# Mutating a minibinder against a Hoeflea olei surface antigen domain

The target is a surface antigen domain-containing protein from Hoeflea olei.

Target sequence: MSALTIDDSTTGAITPLSADSEIQSDSTVIRDLVGALGQAGMAEPQPWSNTLTGSAGVIGGVTAVADGARACRQFRTTRHSYDGVGMFEGRVCQRPDGGWDLLNFDRIGA

Starting binder: SEELLKKWRNFLEYVKRLEKEGKIDKEEIERQFEELWEELQEEVSKEDSKEEKRELFRKFAELIPRVEFILASQ

Predicted complex (target, then binder):
Amino acid sequence: MSALTIDDSTTGAITPLSADSEIQSDSTVIRDLVGALGQAGMAEPQPWSNTLTGSAGVIGGVTAVADGARACRQFRTTRHSYDGVGMFEGRVCQRPDGGWDLLNFDRIGA
Amino acid sequence: SEELLKKWRNFLEYVKRLEKEGKIDKEEIERQFEELWEELQEEVSKEDSKEEKRELFRKFAELIPRVEFILASQ
């Protein structure tokens, strides 16, 4: 019970993502990129773009974090879009099937 | 906007050259980045709809993170 490993809803994951569907779409691109990084890639900045939204940015500061038995990664990224620029942070955690869940994607600062 | 796109492309090439030569002044390049970013936001603000704003911005979306990536690597 103590390490409720796959229940995405019981830790920071229940915090709603932004209601902006474009930010949600970008978060999916970012989730997949962060999940696919190898060890060397986690140490380096990673550019991304989303052709659906026109948004783009650079992921940096990806660190491995354990959440019980789950492999998780904490990250930060810039997000440039037609309506401005922001810095976001989030966490992705690996599912047993090898996919990745995005637990949160929150604007930092301002 | 074709003129601004050319400015962004030239800026990326300029920053790449400075990176190769080991001559990046991060604060100066950030200032120039911000100036071009503000020009882009001004052009985007003139479009009438969200879709038109997105379409205009999309032309720049690959260039912006390339410069940012170089700066983040310094």
């Amino acid at each position: 019970m103590s390490a409720l490993t796959i229940d995405d809803s019981t830790t920071g994951a229940i915090t709603p993502l932004s209601a902006d569907s474009e930010i949600q779409s970008d978060s999916t691109v970012i989730r997949d990129l962060v999940g696919a990084l190898g060890q060397a890639g986690m140490a380096e900045p990673q550019p991304w773009s989303n052709t659906l939204t026109g948004s783009a940015g650079v992921i940096g500061g990806v660190t491995a974090v354990a959440d019980g038995a789950r492999a998780c990664r904490q990250f930060r990224t810039t997000r440039h879009s037609y309506d401005g620029v922001g810095m976001f942070e989030g966490r992705v955690c690996q599912r047993p099937d090898g996919g990745w869940d995005l637990l949160n994607f929150d604007r930092i600062g301002a | 906007s074709e003129e601004l796109l050319k400015k962004w492309r030239n800026f990326l090439e300029y920053v790449k050259r400075l990176e190769k030569e080991g001559k990046i002044d991060k604060e100066e390049i950030e200032r120039q980045f911000e100036e071009l970013w503000e020009e882009l936001q001004e052009e985007v603000s003139k479009e009438d709809s969200k879709e038109e704003k997105r379409e205009l911005f999309r032309k720049f979306a690959e260039l912006i993170p390339r410069v940012e990536f170089i700066l983040a690597s310094q």

All structures and binding outcomes here are computed predictions rather than measurements.

## Glu68→Arg

The starting binder is the first template, the best design so far, on which mutations are made. Its Glu68, in helix 3, lies against target Val58 and hydrogen-bonds to Thr78 and His80. Can arginine take its place?

The mutant is a poorer predicted binder. Arg68 touches only target His80, which binder Phe33 no longer reaches. Losing the carboxylate's hydrogen bonds probably explains the decline.

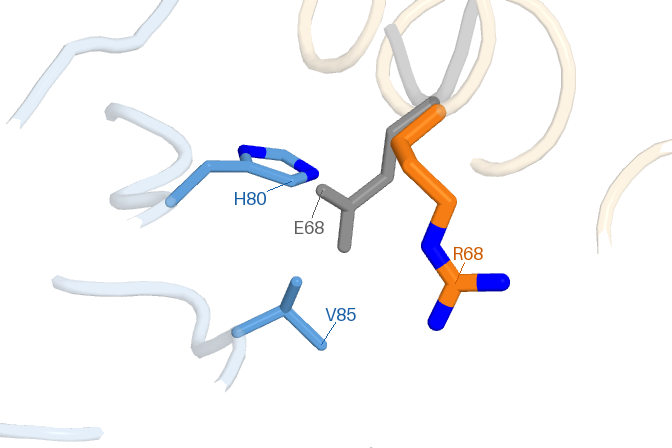
Glu68→Arg near target His80 and Val85, with the old binder laid onto the new pose, the old side chain gray, the new one orange and target residues blue. Dashes in these pictures mark polar contacts in a single prediction; the discussion ignores those that don't recur across predictions.

## Ala61→Lys

Ala61, in helix 3, only grazes target Gly54 and Ala56. What happens when it becomes lysine?

Predicted binding is reduced. Lys61 reaches target Thr51 and Gly54, while binder Phe57 loses Gly54. A charged tip may be costly to bury against these small, uncharged residues.

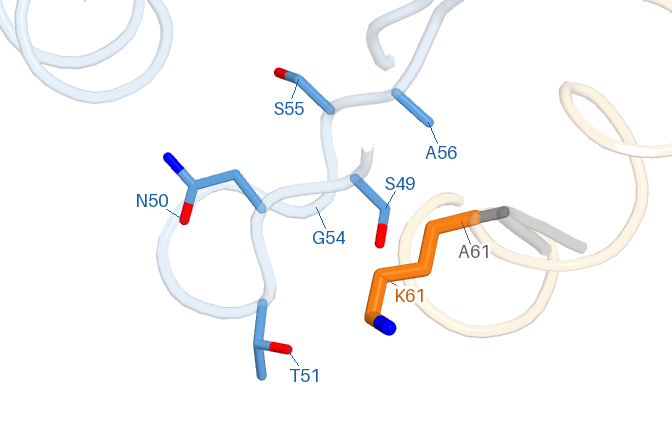
Ala61→Lys beside target residues Ser49 through Ala56.

## Phe57→Gly

Phe57, in helix 3, rests on target Gly54, His80, Ser81 and Tyr82. Can the binder do without its ring?

Removing it is predicted to be damaging. Glycine scarcely meets target Gly54 and His80, so it likely leaves a gap, and it may also loosen the helix.

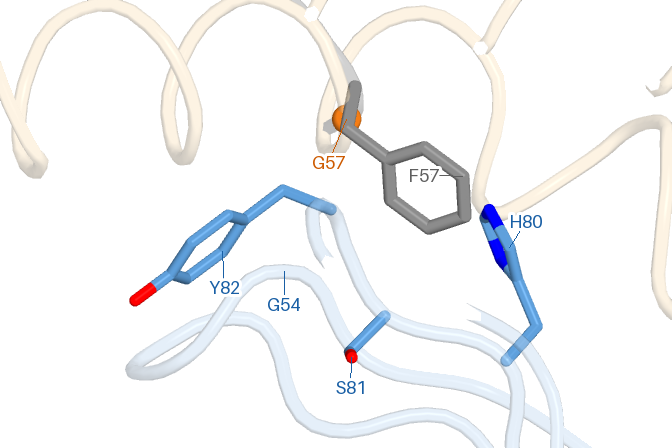
Phe57→Gly with target Gly54, His80, Ser81 and Tyr82.

## Gln41→Val and Arg54→Thr

Gln41, in helix 2, skims the target loop from Ser81 to Gly84. Arg54, in helix 3, forms a salt bridge with target Glu22 and contacts Thr53 and Tyr82. How do two shorter, branched residues fare?

This mutant is a far poorer predicted binder and cannot be placed reliably on the target. Threonine cannot make the salt bridge, a plausible cause, but valine may share the blame.

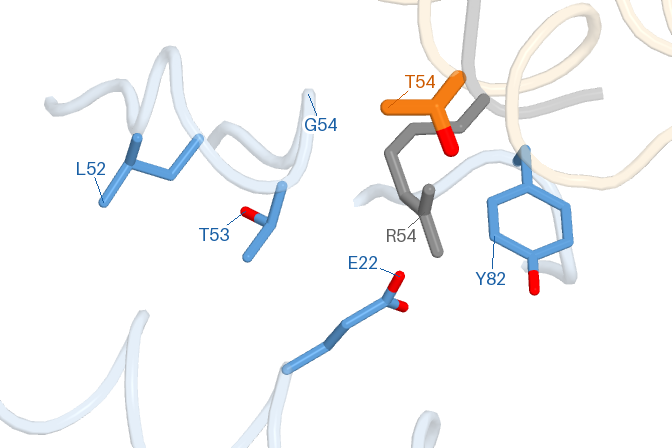
Arg54→Thr with target Glu22, Thr53 and Tyr82.

## Lys50→Tyr

Lys50, in helix 3, leans on target Tyr82. Does an aromatic ring make a better neighbor?

Predicted binding is reduced. Tyr50 still touches target Tyr82, so the contacts do not explain the loss.

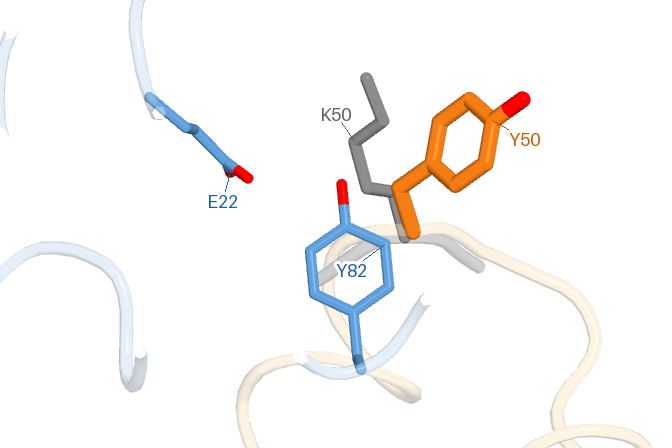
Lys50→Tyr near target Glu22 and Tyr82.

## Lys53→Ala and Glu68→Lys

Lys53, in helix 3, also contacts target Tyr82, while Glu68 bonds to target Thr78 and His80. What follows from trimming one and reversing the other's charge?

The pair is predicted to be severely damaging, and the binding geometry becomes uncertain. Lysine cannot accept hydrogen bonds as glutamate does, which fits the arginine result, though Ala53 may contribute too.

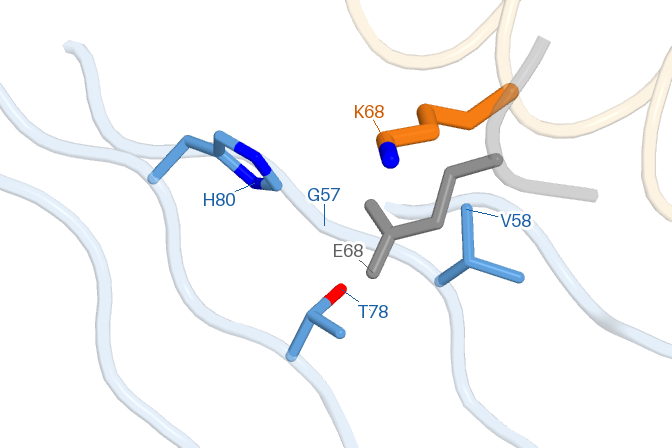
Glu68→Lys with target Val58, Thr78 and His80.

## Gln41→Asn and Glu68→Asp

Gln41 sits at the edge of the target's Ser81 to Gly84 loop, and Glu68 reaches target Thr78 and His80. Can each keep its chemistry and lose one carbon?

Predicted binding is greatly reduced, with no trustworthy model of the complex. Aspartate may be too short for the hydrogen bonds, although its effect cannot be separated from that of Asn41.

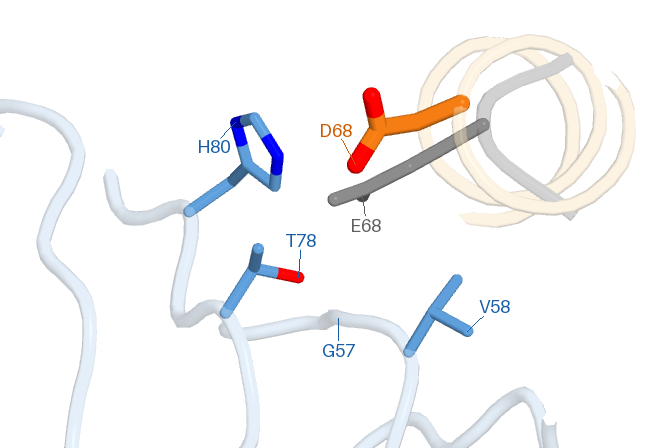
Glu68→Asp near target Val58, Thr78 and His80, with the mutant laid onto the earlier design's pose.

## Ala61→Ile

Ala61 makes only glancing contact with target Gly54 and Ala56. How does a branched hydrocarbon do here?

The mutant is a much better predicted binder and becomes the template. Ile61 covers target Ser49, Thr51, Gly54, Ser55 and Ala56. Binder Glu62 gains a hydrogen bond to target Ser49, though binder Phe57 loses Gly54. Isoleucine probably fills space that alanine leaves empty, without bringing lysine's charge.

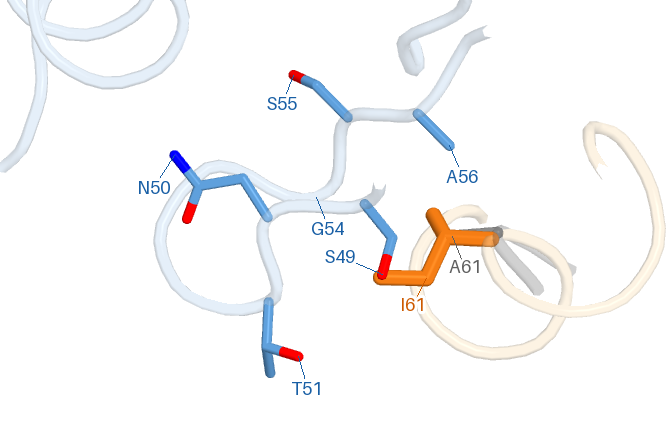
Ala61→Ile beside target residues Ser49 through Ala56.

## Arg54→Tyr

Arg54 pairs with target Glu22 and lies along Thr53 and Tyr82. Can tyrosine stand in for it?

The mutation is predicted to be highly damaging. Tyr54 bonds to the backbone of target Thr51 and touches Thr53 and Gly54, and binder Lys50 gains a bond to target Tyr82. However, the salt bridge disappears, as do binder Arg58's bonds to the backbone of target Thr51 and Leu52. Those losses apparently outweigh the gains.

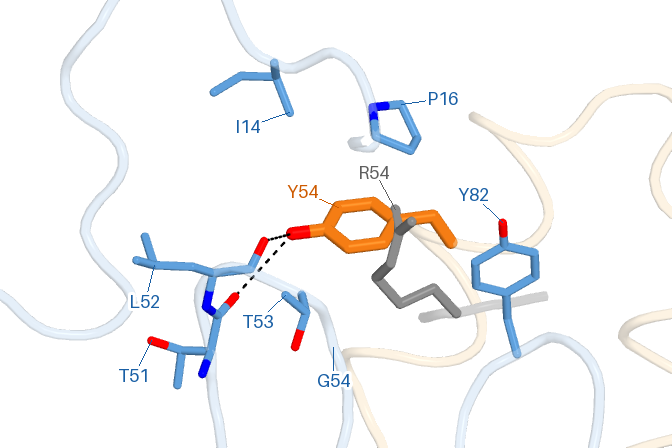
Arg54→Tyr with target Thr51, Thr53, Gly54 and Tyr82.

## Ser73→Val

Ser73, at the end of helix 3, just brushes target Pro45. Does a nonpolar side chain make a difference?

Predicted binding is essentially unchanged, and the template keeps serine. Val73 does settle against target Pro45, but this contact may be too peripheral to matter.

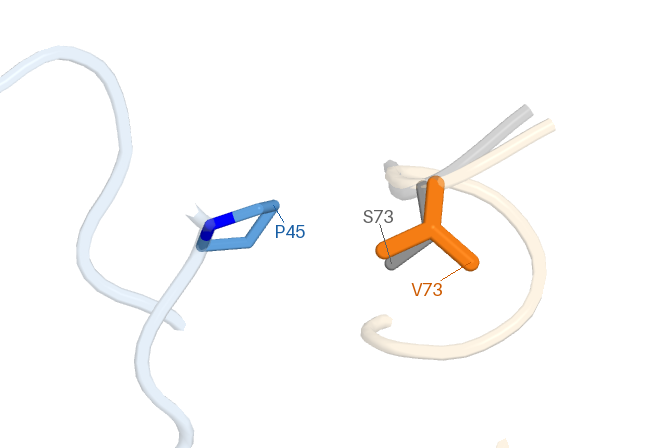
Ser73→Val next to target Pro45.

## Lys50→Arg and Phe57→His

Lys50 touches target Tyr82, and Phe57 contacts target His80, Ser81 and Tyr82. What do a broader cation and a polar ring do together?

They are predicted to be advantageous, and both enter the template. Arg50 adds contact with target Ser18. His57 keeps the ring's packing and hydrogen-bonds to the backbone of target Gly54 and Ser81. Satisfying those backbone groups may help, but neither mutation can be credited alone.

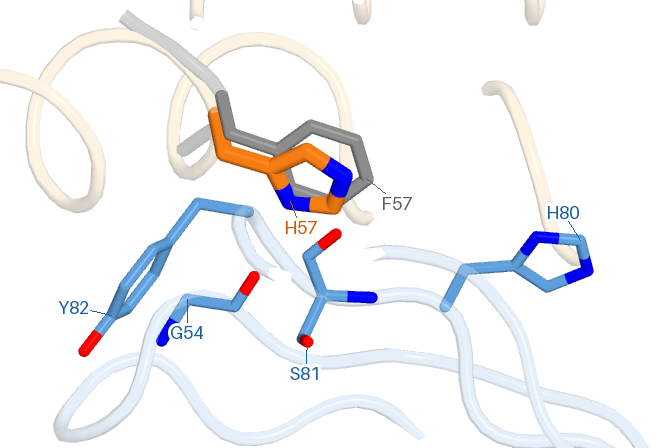
Phe57→His with target Gly54, His80, Ser81 and Tyr82.

## Arg54→Gln and Arg58→Gln

Arg54 holds the salt bridge to target Glu22, and Arg58, a turn further along, bonds to the backbone of target Thr51 and Leu52. Are neutral hydrogen-bond donors enough?

The result is a far poorer predicted binder. Gln54 bonds to target Glu22 and the Thr53 backbone, but without charge pairing. Gln58 keeps the bond to target Thr51 and loses Leu52, while binder Ile61 slips off target Ser55 and Ala56. The missing salt bridge is again a suspect, though either mutation could be responsible.

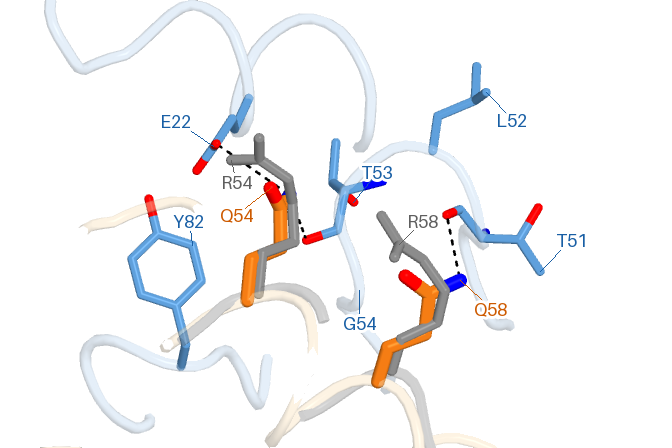
Arg54→Gln and Arg58→Gln with target Glu22, Thr51, Leu52 and Thr53.

## Lys53→Ala and Ser73→Glu

Lys53 rests on target Tyr82, and Ser73 lies at the fringe of target Pro45. How does the binder respond to losing a positive charge and gaining a negative one?

Predicted binding is sharply reduced. Ala53 still touches target Tyr82, but Glu73 sits close to target Glu44, and binder Arg58 packs less against target Thr51. Repulsion between the glutamates is plausible, although Ala53 also appears in an earlier mutant with a large loss.

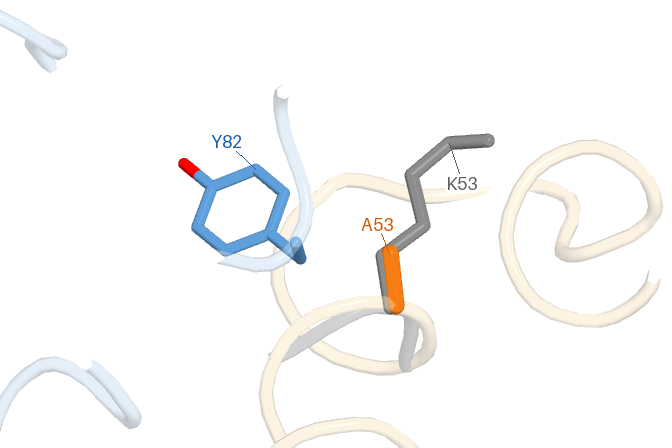
Lys53→Ala next to target Tyr82.

## Ile61→Lys

Ile61 spans target Ser49, Thr51 and Gly54 through Ala56. Does lysine suit this site in the current template?

The swap is predicted to be damaging. Lys61 gains a hydrogen bond to target Thr51 but gives up Ser55 and Ala56. Since lysine also trails alanine, the site seems to favor nonpolar bulk over a long, charged chain.

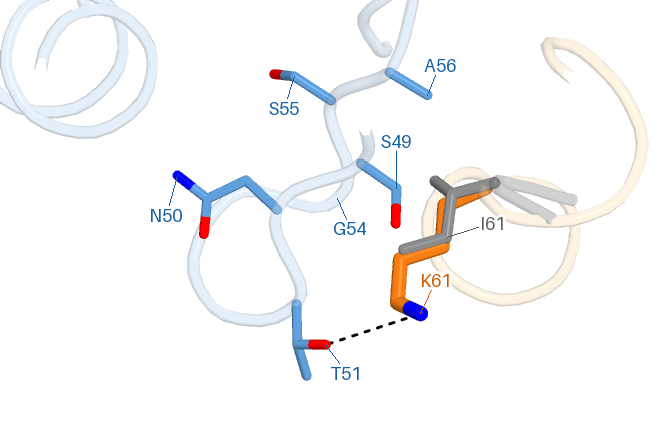
Ile61→Lys beside target residues Ser49 through Ala56.

## Trp37→Leu and Phe69→His

Trp37, in helix 2, contacts target His80, Gly84 and Val85. Phe69, in helix 3, lies over target Pro45 and Pro47. What comes of shrinking the first and making the second polar?

Predicted binding is improved, and this mutant becomes the template. Leu37 touches only target His80, while binder Gln41 now bonds to the backbone of target Ser81 and Gly84, perhaps using room freed by tryptophan. His69 keeps both proline contacts and bonds to the backbone of target Pro45. Either mutation could supply the gain.

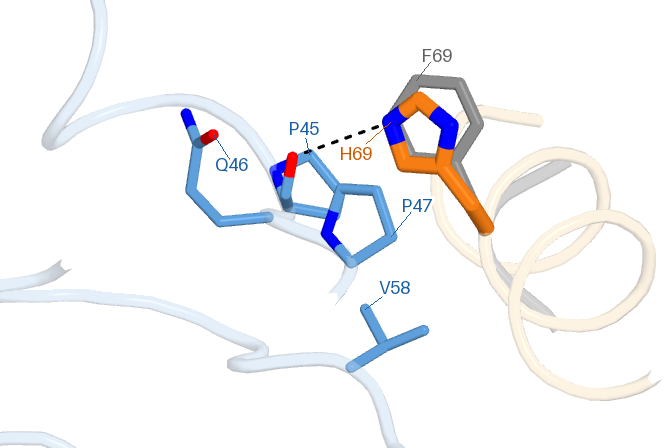
Phe69→His with target Pro45, Gln46, Pro47 and Val58.

## Gln41→Met and Arg50→Lys

Gln41 bonds to the backbone of target Ser81 and Gly84. Arg50 now bonds to the backbone of target Leu17 and touches Ser18 and Tyr82. Can methionine and lysine replace them?

The pair is predicted to be tolerated, with no clear gain, so the template stays. Met41 lies against target Tyr82, Asp83 and Gly84, and Lys50 retains only Tyr82. The new packing may offset the lost hydrogen bonds, or those bonds may be worth little.

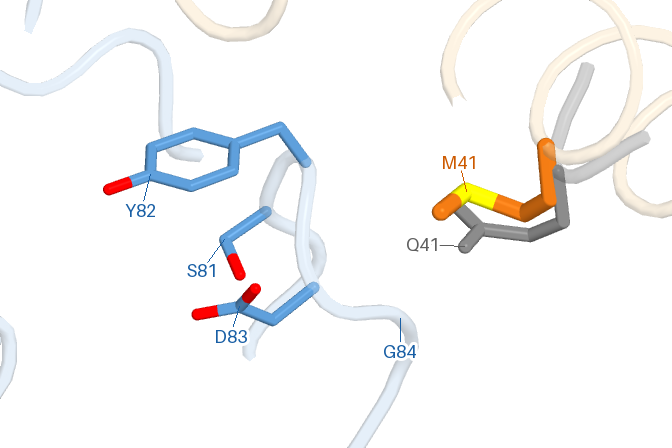
Gln41→Met beside target Ser81, Tyr82, Asp83 and Gly84.

## What the predictions favor

The best design carries Trp37→Leu, Lys50→Arg, Phe57→His, Ala61→Ile and Phe69→His. It is a far better predicted binder than the starting design, with a confidently modelled interface.

Final binder: SEELLKKWRNFLEYVKRLEKEGKIDKEEIERQFEELLEELQEEVSKEDSREEKRELHRKFIELIPRVEHILASQ

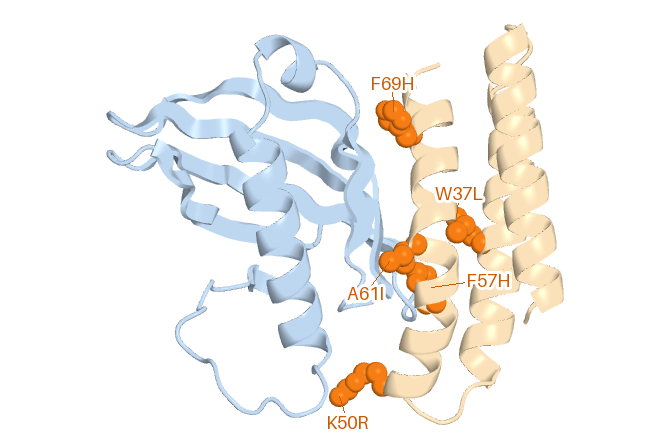
The final complex, with the target pale blue, the binder pale orange and side chains that differ from the start as orange spheres.

Binder helix 3 carries most of the interface. The predictions favor nonpolar isoleucine at 61, over the target's Ser49 to Ala56 stretch, arginine at 54 to pair with target Glu22, and glutamate at 68 for target Thr78 and His80. Binder position 57 wants a ring beside target His80 and Tyr82. Histidines at 57 and 69 combine packing with backbone hydrogen bonds, and leucine at 37 accompanies them, though each appears only in a paired change. Binder Lys53 and Arg58 are worth keeping on similarly indirect evidence.

The predictions disfavor binder tyrosine at 50, glycine at 57, lysine at 61 and replacements for Arg54 or Glu68. Position 73 accepts serine or valine, but an acid there, close to target Glu44, is probably best avoided.